An aspartate sat on one of the target's helices, and the nanobody's second binding loop, CDR2, gathered around it. That target was tRNA 5-hydroxyuridine methyltransferase, or possibly one domain of it. Every structure here was modeled, so take each effect on binding as a prediction rather than a measurement.

The target sequence was: MIENFKNSSEYVQNLFKIENEVIKIVEKESLDDNVPIITREVLNYMIFEAKRIKAKNILEIGTATGFSGFFLGSIANENGGMLTTIEIDEKRYEKAVENFKKAKIFDKNNLILGNALEEIPKLNVENKYDFIFIDASKGQYKNFFEMSYKHLSDNGTIFIDNIMFRGIVAEKEENIPKRYKTIVKRLKEFIVELNEKYNFILLPFGDGVGIVRKQLI

The starting nanobody was: EVQLQASGGGLVQAGGSLRLSCAASGRSAYYNFMAWFRQAPGKEREFVTAINYSGTNKSYTDSVKGRFTISRDNAKNTVYLEMNSLKPEDTAVYYCATPRSFFPEQLRSPKFYDYWGQGTQVTVSS

Folding the sequences together gives this model.
Amino acid sequence: MIENFKNSSEYVQNLFKIENEVIKIVEKESLDDNVPIITREVLNYMIFEAKRIKAKNILEIGTATGFSGFFLGSIANENGGMLTTIEIDEKRYEKAVENFKKAKIFDKNNLILGNALEEIPKLNVENKYDFIFIDASKGQYKNFFEMSYKHLSDNGTIFIDNIMFRGIVAEKEENIPKRYKTIVKRLKEFIVELNEKYNFILLPFGDGVGIVRKQLI
Amino acid sequence: EVQLQASGGGLVQAGGSLRLSCAASGRSAYYNFMAWFRQAPGKEREFVTAINYSGTNKSYTDSVKGRFTISRDNAKNTVYLEMNSLKPEDTAVYYCATPRSFFPEQLRSPKFYDYWGQGTQVTVSS
Repeated sequence: MIENFKNSSEYVQNLFKIENEVIKIVEKESLDDNVPIITREVLNYMIFEAKRIKAKNILEIGTATGFSGFFLGSIANENGGMLTTIEIDEKRYEKAVENFKKAKIFDKNNLILGNALEEIPKLNVENKYDFIFIDASKGQYKNFFEMSYKHLSDNGTIFIDNIMFRGIVAEKEENIPKRYKTIVKRLKEFIVELNEKYNFILLPFGDGVGIVRKQLI
Repeated sequence: EVQLQASGGGLVQAGGSLRLSCAASGRSAYYNFMAWFRQAPGKEREFVTAINYSGTNKSYTDSVKGRFTISRDNAKNTVYLEMNSLKPEDTAVYYCATPRSFFPEQLRSPKFYDYWGQGTQVTVSS
């Protein structure tokens, strides 16, 4: 077992270098504004997986400022497809649009302002995604997952960030803050369902990562 | 939501010219991509042309290439279609449309477009 997990995570984070100057600024501004963006070690793993499967069409739930979307969109574009990314917050959406224009990928991807619970059902049923990234309201993860799974390609992957709520789901019941009890209960039930019914792995790094794949065994 | 208003249609003799406009209002969806389709009586809607947000990627159906030019003014949220050397077979109702999202291979299929203008009639007489 890794005894110094915090230092190990920081070590891994520092190995991943962001080379695009626009995106370096996006990361800094997002962190300075307390926008919840994916951490670098989780981002690096996500990119590795999306590249490994040569993801062509990618769905992202939770655009935020476009930080993760830049990488997912670039991967999709290199493989001849597009990112579709959905953001409910208008201010964050407008910032993501600005950032995608600066990074010259706005014309190559689909940015949607709206509630993903309403927007995903409006996607054409024929649209299948090779990679689906869920990074939005944790209270809705089960709903986002079920809608996303209907649009998952046969060899596709669903990548869920912060599924362990920074590890709080693993705390003893008496140690869970009162304000978090409902969300933790929902996440625990969701994790159990994923583990029982799907080809699922739960990884205890970053804020907790869940991965689901269709498997034909 | 997104609303599209197409205008500029009319009656013109073969060899003539028309300029269509499509003004968009509402949120965000029209930032990505805008297209013109047309529908002649008794036929299905067919793709005419499309333009991306920056104007750097334009697509035309073969029958209009060299005669039709698509452009856009993003400050006015308006897309234009300049139609030159018009032929009787160009007679149709012209619709502008924009998708909520699409894949590149879906560009020419009307079923992947979510928002449609009312249409404007273009009639080209012999």

Numbering ran sequentially along each chain, without an antibody scheme. Substitutions were always in the nanobody, and the partners they touched were in the target. Each design was compared with the parent sequence, the best one up to that point.

We began with Arg27Glu in CDR1, where the arginine rested against the target's Leu113. Predicted binding was much weaker. The glutamate found no lasting partner, although the nanobody's Tyr30 picked up contacts with target Tyr93, Val97 and Phe106. A shorter, negative side chain probably suited this acidic neighborhood poorly.

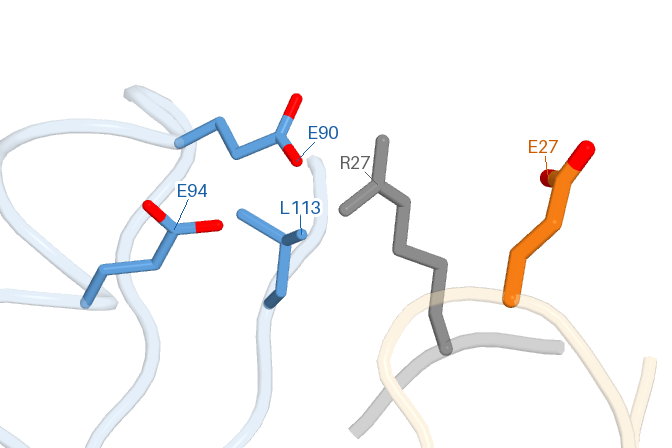
Arg27Glu near Glu90, Glu94 and Leu113, with the old side chain gray, the new one orange and target residues blue. The close-ups each come from a single predicted structure, whose polar contacts are dashed; the discussion ignores those that don't recur across predictions.

Next came Phe103Tyr/Pro104Gly/Lys111Arg in CDR3. The phenylalanine lay against the target's Asn57, Asn127 and Tyr129, the proline against Met82, and the lysine formed a salt bridge with Glu126. This design underperformed badly in silico. It had no reliable bound arrangement; glycine may have loosened the loop, but the three effects could not be separated.

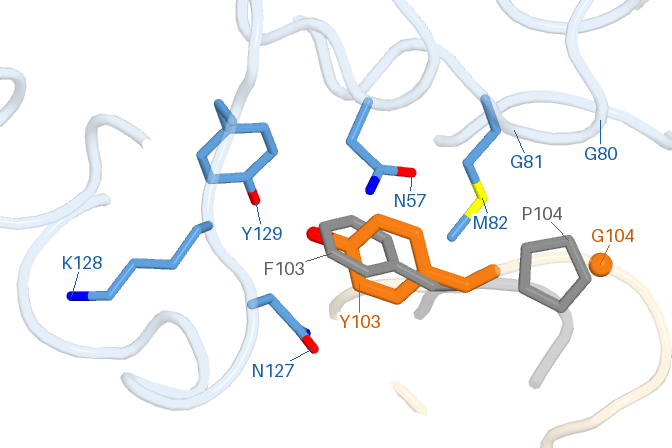
Phe103Tyr and Pro104Gly beside target Asn57, Met82, Asn127 and Tyr129.

Tyr53Arg replaced a CDR2 ring that leaned on the target's Lys101 and Phe106 and hydrogen-bonded to that lysine. The substitution was predicted to destabilize the complex. Arginine still reached Phe106 but lost Lys101, plausibly because the two positive charges repelled each other.

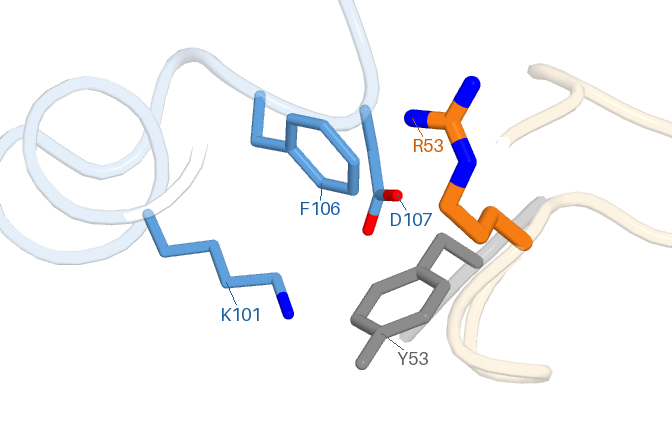
Tyr53Arg with target Lys101, Phe106 and Asp107.

With Phe112Gln, we came to a CDR3 ring resting on the target's Asn124. Predicted binding was far weaker, and the nanobody could not be placed with confidence. Although its partner was polar, the ring may have supplied a broad surface, or support for its own loop, that glutamine could not.

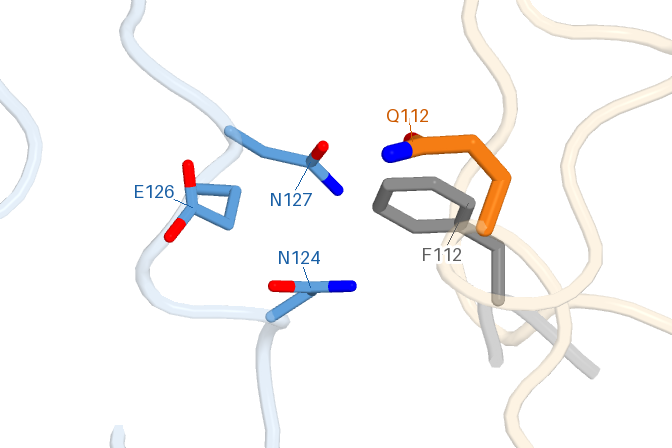
Phe112Gln beside target Asn124, Glu126 and Asn127.

In Tyr31Phe/Ser54Gly/Pro104Ile, the tyrosine had no regular partner, the serine hydrogen-bonded to the target's Asp107 through both side chain and backbone, and the proline touched Met82. The combination underperformed in silico. Phe31 remained unengaged and Ile104 kept Met82, while Gly54 only grazed Asp107. The lost hydrogen bonds were a likely cause, though not an isolated one.

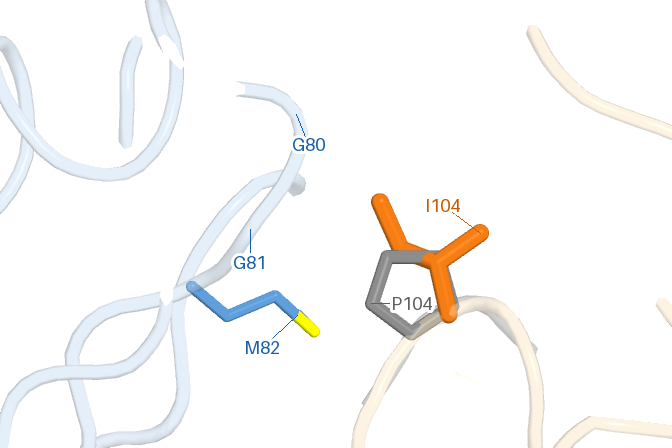
Pro104Ile against target Gly80, Gly81 and Met82.

Arg100Ser/Phe103Trp/Pro104Leu stayed within CDR3. The arginine paired with the target's Glu119 and lay against Ile112 and the similarly charged Lys122; the phenylalanine met Asn57, Asn127 and Tyr129, and the proline met Met82. Together they were predicted to destabilize the complex severely. No dependable binding geometry emerged. Tryptophan might have been too bulky, but any of the three could have contributed.

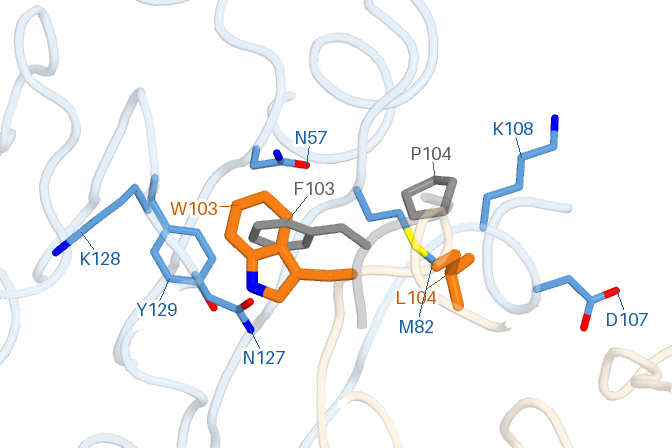
Phe103Trp and Pro104Leu, overlaid on the parent's pose, near target Asn57, Met82 and Tyr129.

Phe102Leu changed a residue that hydrogen-bonded through its backbone to Asn110, on a target strand. Predicted binding was stronger, and this became the parent sequence. Leucine kept that bond, while in CDR1, Tyr30 gained the target's Phe106, Asn32 the backbone of Asp107, and Phe33 Met82. The smaller side chain perhaps let CDR1 settle closer, although the nanobody's Asn52 lost its hydrogen bond to Asp107.

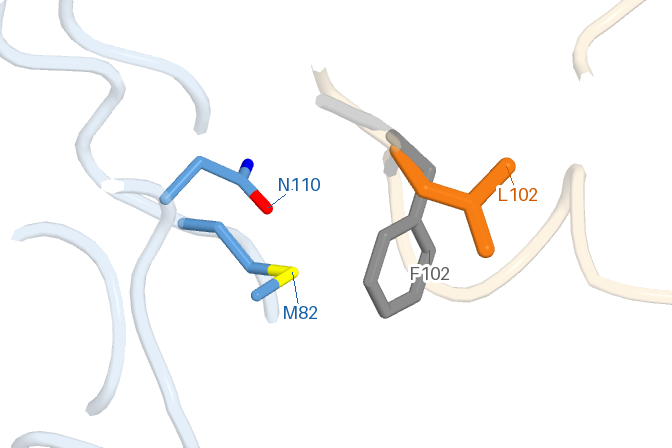
Phe102Leu near target Met82 and Asn110.

Asn52Thr then altered that same asparagine, which now only brushed the target's Asp107. The design outperformed its parent in silico and was carried forward. Threonine both nestled against the aspartate and hydrogen-bonded to it, suggesting that a hydroxyl on a short, branched side chain fitted this spacing better.

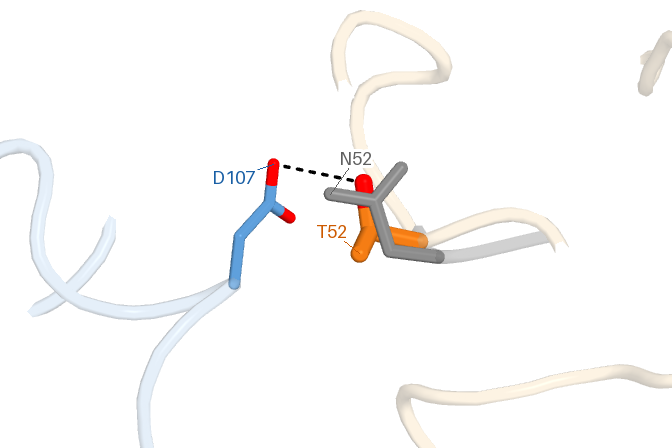
Asn52Thr beside target Asp107.

Ala29Ser/Arg100Val/Ser101Ala spanned two loops. The alanine had no consistent contact, the arginine paired with the target's Glu119 while lying against Lys122, and the serine hydrogen-bonded to Thr84 and Asn110. The set was predicted to stabilize the complex, giving us a new parent sequence.

Ser29 now touched the target's Tyr93, Ile112 and Leu113 and bonded to the Leu113 backbone. Val100 rested on Lys122, and Ala101 on Asn110. The nanobody's Arg27 took over the Glu119 salt bridge, though it too sat near Lys122. Closer CDR1 engagement may have helped, but no single substitution could claim the credit.

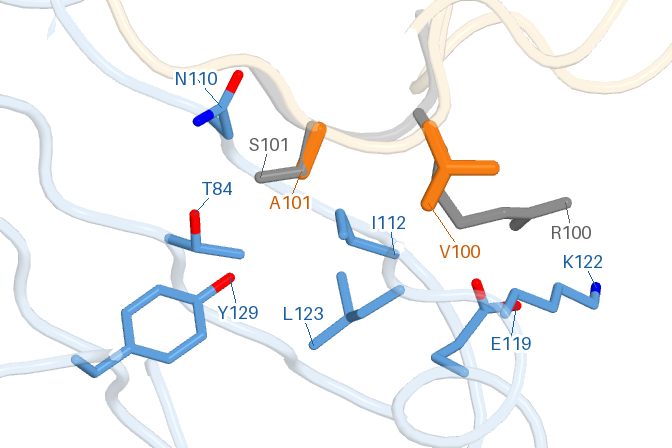
Ser101Ala and Arg100Val among target Thr84, Asn110, Glu119 and Lys122.

Tyr30Phe removed the hydroxyl from a tyrosine that by now hydrogen-bonded to the target's Glu119 and Lys122. Predicted binding became much weaker. Phenylalanine merely skimmed Tyr93, and the nanobody's Ser29 lost Ile112 and Leu113. The hydroxyl apparently anchored this stretch of CDR1.

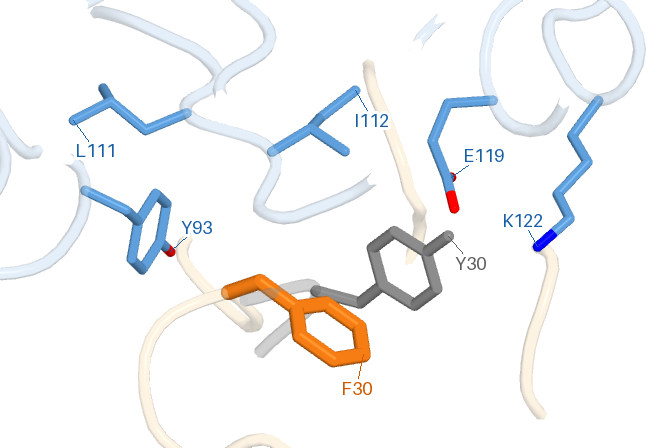
Tyr30Phe with target Tyr93, Glu119 and Lys122.

Further along CDR1, Phe33Thr replaced a ring lying against the target's Met82. This one underperformed in silico. Threonine made no persistent contact, probably being too short to reach the methionine, and the nanobody's Ser29 let go of Leu113.

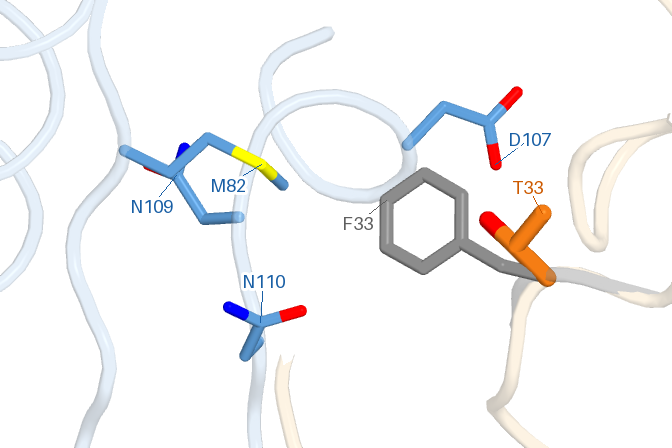
Phe33Thr near target Met82, Asp107 and Asn110.

Phe103Arg returned us to the ring tucked among the target's Asn57, Asn127, Lys128 and Tyr129. It was predicted to destabilize the complex. Arginine kept the asparagines and hydrogen-bonded to the Lys128 backbone, but lost Tyr129. The new bond seemingly could not repay the loss of a compact, nonpolar ring.

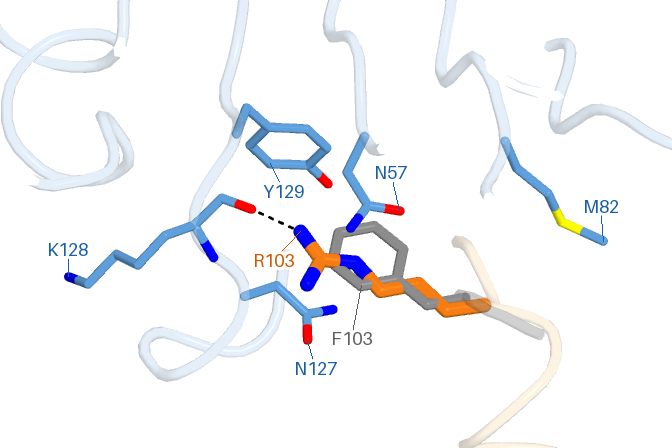
Phe103Arg among target Asn57, Asn127, Lys128 and Tyr129.

Phe112Glu put an acid in place of the ring that now rested on the target's Asn124 and Glu126. The design fell far short of its parent in silico, with no trustworthy placement on the target. Repulsion from Glu126 was conceivable, but neutral glutamine had also fared badly, pointing to the missing ring as the shared cause.

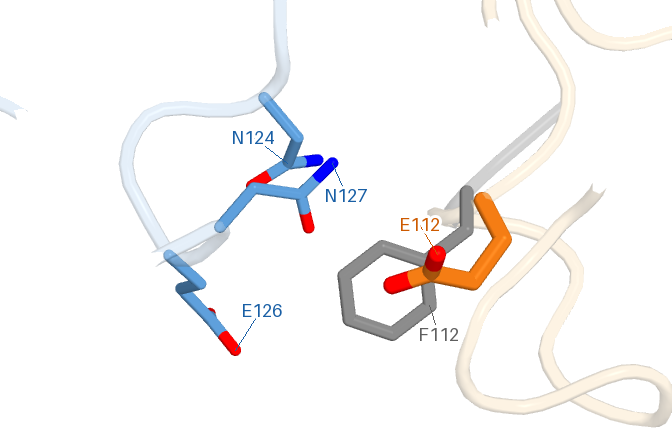
Phe112Glu, overlaid on the parent's pose, beside target Asn124 and Glu126.

Leu102Phe restored the original residue where leucine's backbone bonded to the target's Asn110. Predicted binding was weaker. That bond survived, but the nanobody's Ser29 lost its packing on Leu113, and Asn32 its bonds to the backbone of Phe106 and Asn109. Once again, the larger ring seemed to hinder CDR1 indirectly.

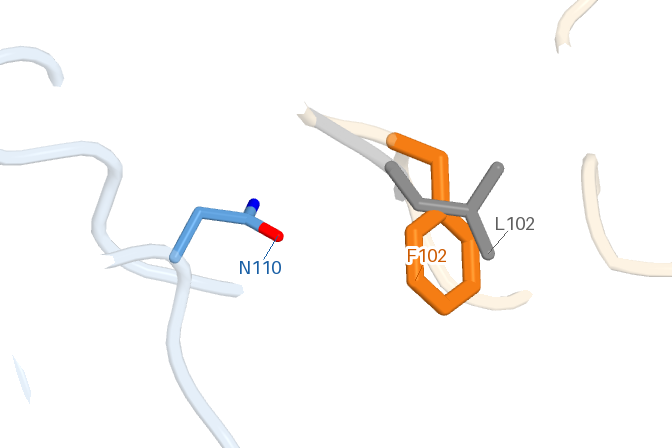
Leu102Phe next to target Asn110.

Phe103Tyr, this time alone, added a hydroxyl to the ring contacting the target's Asn57, Asn127, Lys128 and Tyr129. It was predicted to destabilize the complex greatly. Tyrosine kept most of that packing and bonded to the Lys128 backbone, while the nanobody's Val100 lost Lys122. The contacts did not explain so large an effect, though a polar tip may have been costly here, as with arginine.

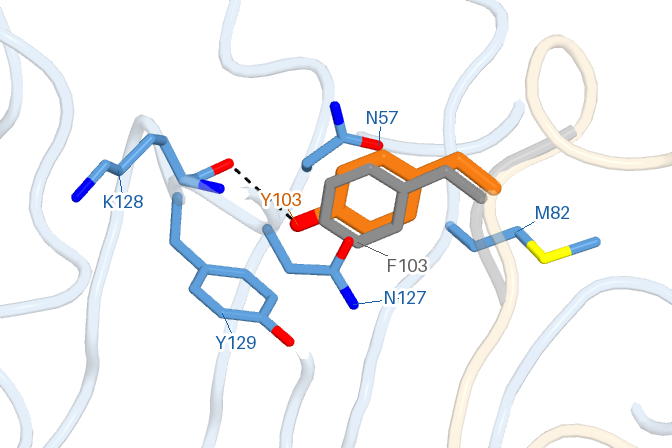
Phe103Tyr among target Asn57, Asn127, Lys128 and Tyr129.

Ala101Thr enlarged a small residue sitting against the target's Asn110. The parent outperformed it in silico. Threonine hydrogen-bonded to Thr84 and Asn110, much as serine once had, yet the nanobody's Ser29 and Asn32 lost contacts. A hydroxyl or extra bulk here may have shifted the fit at CDR1's expense.

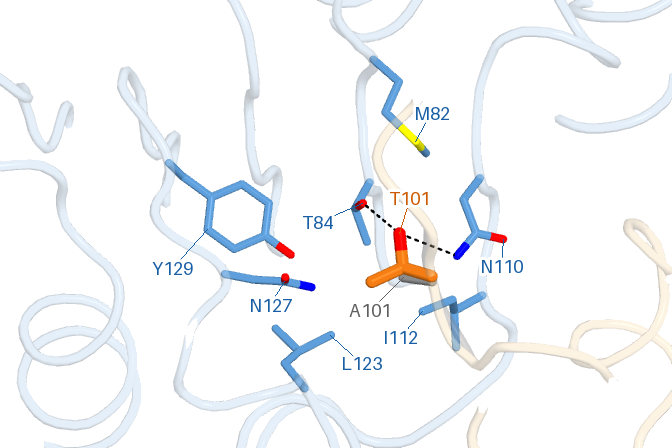
Ala101Thr with target Thr84, Asn110 and Ile112.

In Asn32Gly/Pro104Val/Glu105Ile, the asparagine bonded to the target backbone at Phe106 and Asn109, the proline lay on Gly81 and Met82, and the glutamate hardly reached Lys56 and Asn57. Predicted binding was far weaker, and the bound arrangement was uncertain. Losing the asparagine's bonds or the proline's rigidity could have mattered, but neither was tested alone.

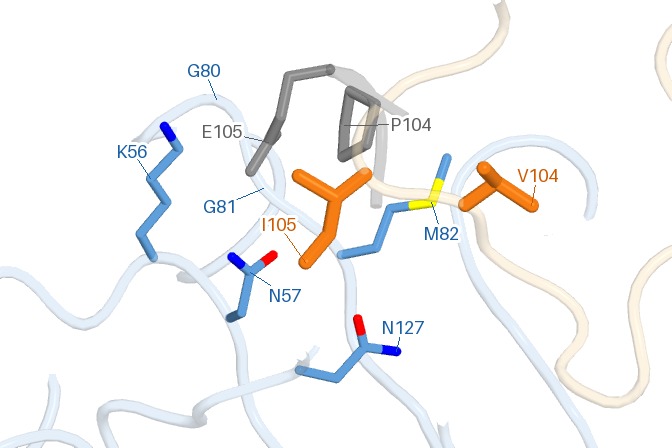
Pro104Val and Glu105Ile, overlaid on the parent's pose, near target Lys56, Asn57, Gly81 and Met82.

The best design overall therefore carried Ala29Ser/Asn52Thr/Arg100Val/Ser101Ala/Phe102Leu. It far outperformed the starting nanobody in silico, and its interface was modeled with confidence.

Its sequence was: EVQLQASGGGLVQAGGSLRLSCAASGRSSYYNFMAWFRQAPGKEREFVTAITYSGTNKSYTDSVKGRFTISRDNAKNTVYLEMNSLKPEDTAVYYCATPVALFPEQLRSPKFYDYWGQGTQVTVSS

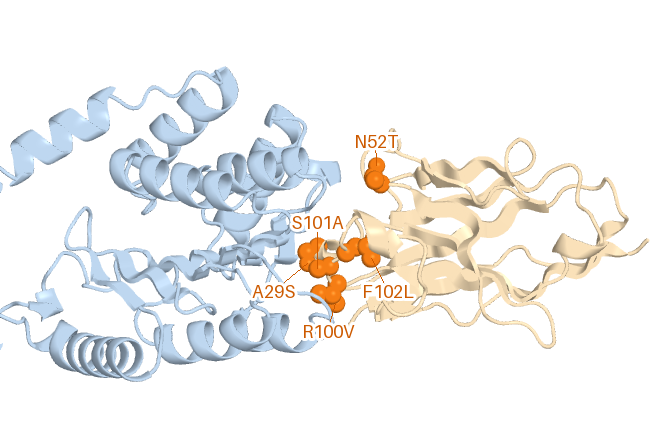
The final complex, with the target pale blue, the nanobody pale orange and side chains that differ from the start as orange spheres.

So what did this target want? In CDR1, the predictions favored Arg27 and the Tyr30 hydroxyl facing the target's Glu119 and Lys122 region, and the Phe33 ring on Met82. In CDR2, they favored Tyr53 against target Lys101 and Phe106, with small hydroxyl side chains at Asp107: Thr52 and, less certainly, Ser54. In CDR3, they favored compact Ala101 and Leu102 along target Asn110, Phe103 beside Tyr129, and Phe112 over Asn124 and Glu126. Ser29, Val100, Asn32 and Pro104 belonged to this interface too, but were only ever changed in combinations.

The predictions argued against an acid at nanobody position 27, arginine at 53, added bulk at 101 or 102, and polar replacements for the phenylalanines at 33, 103 and 112. Above all, they did not favor gaining a local hydrogen bond when the neighboring contacts paid for it.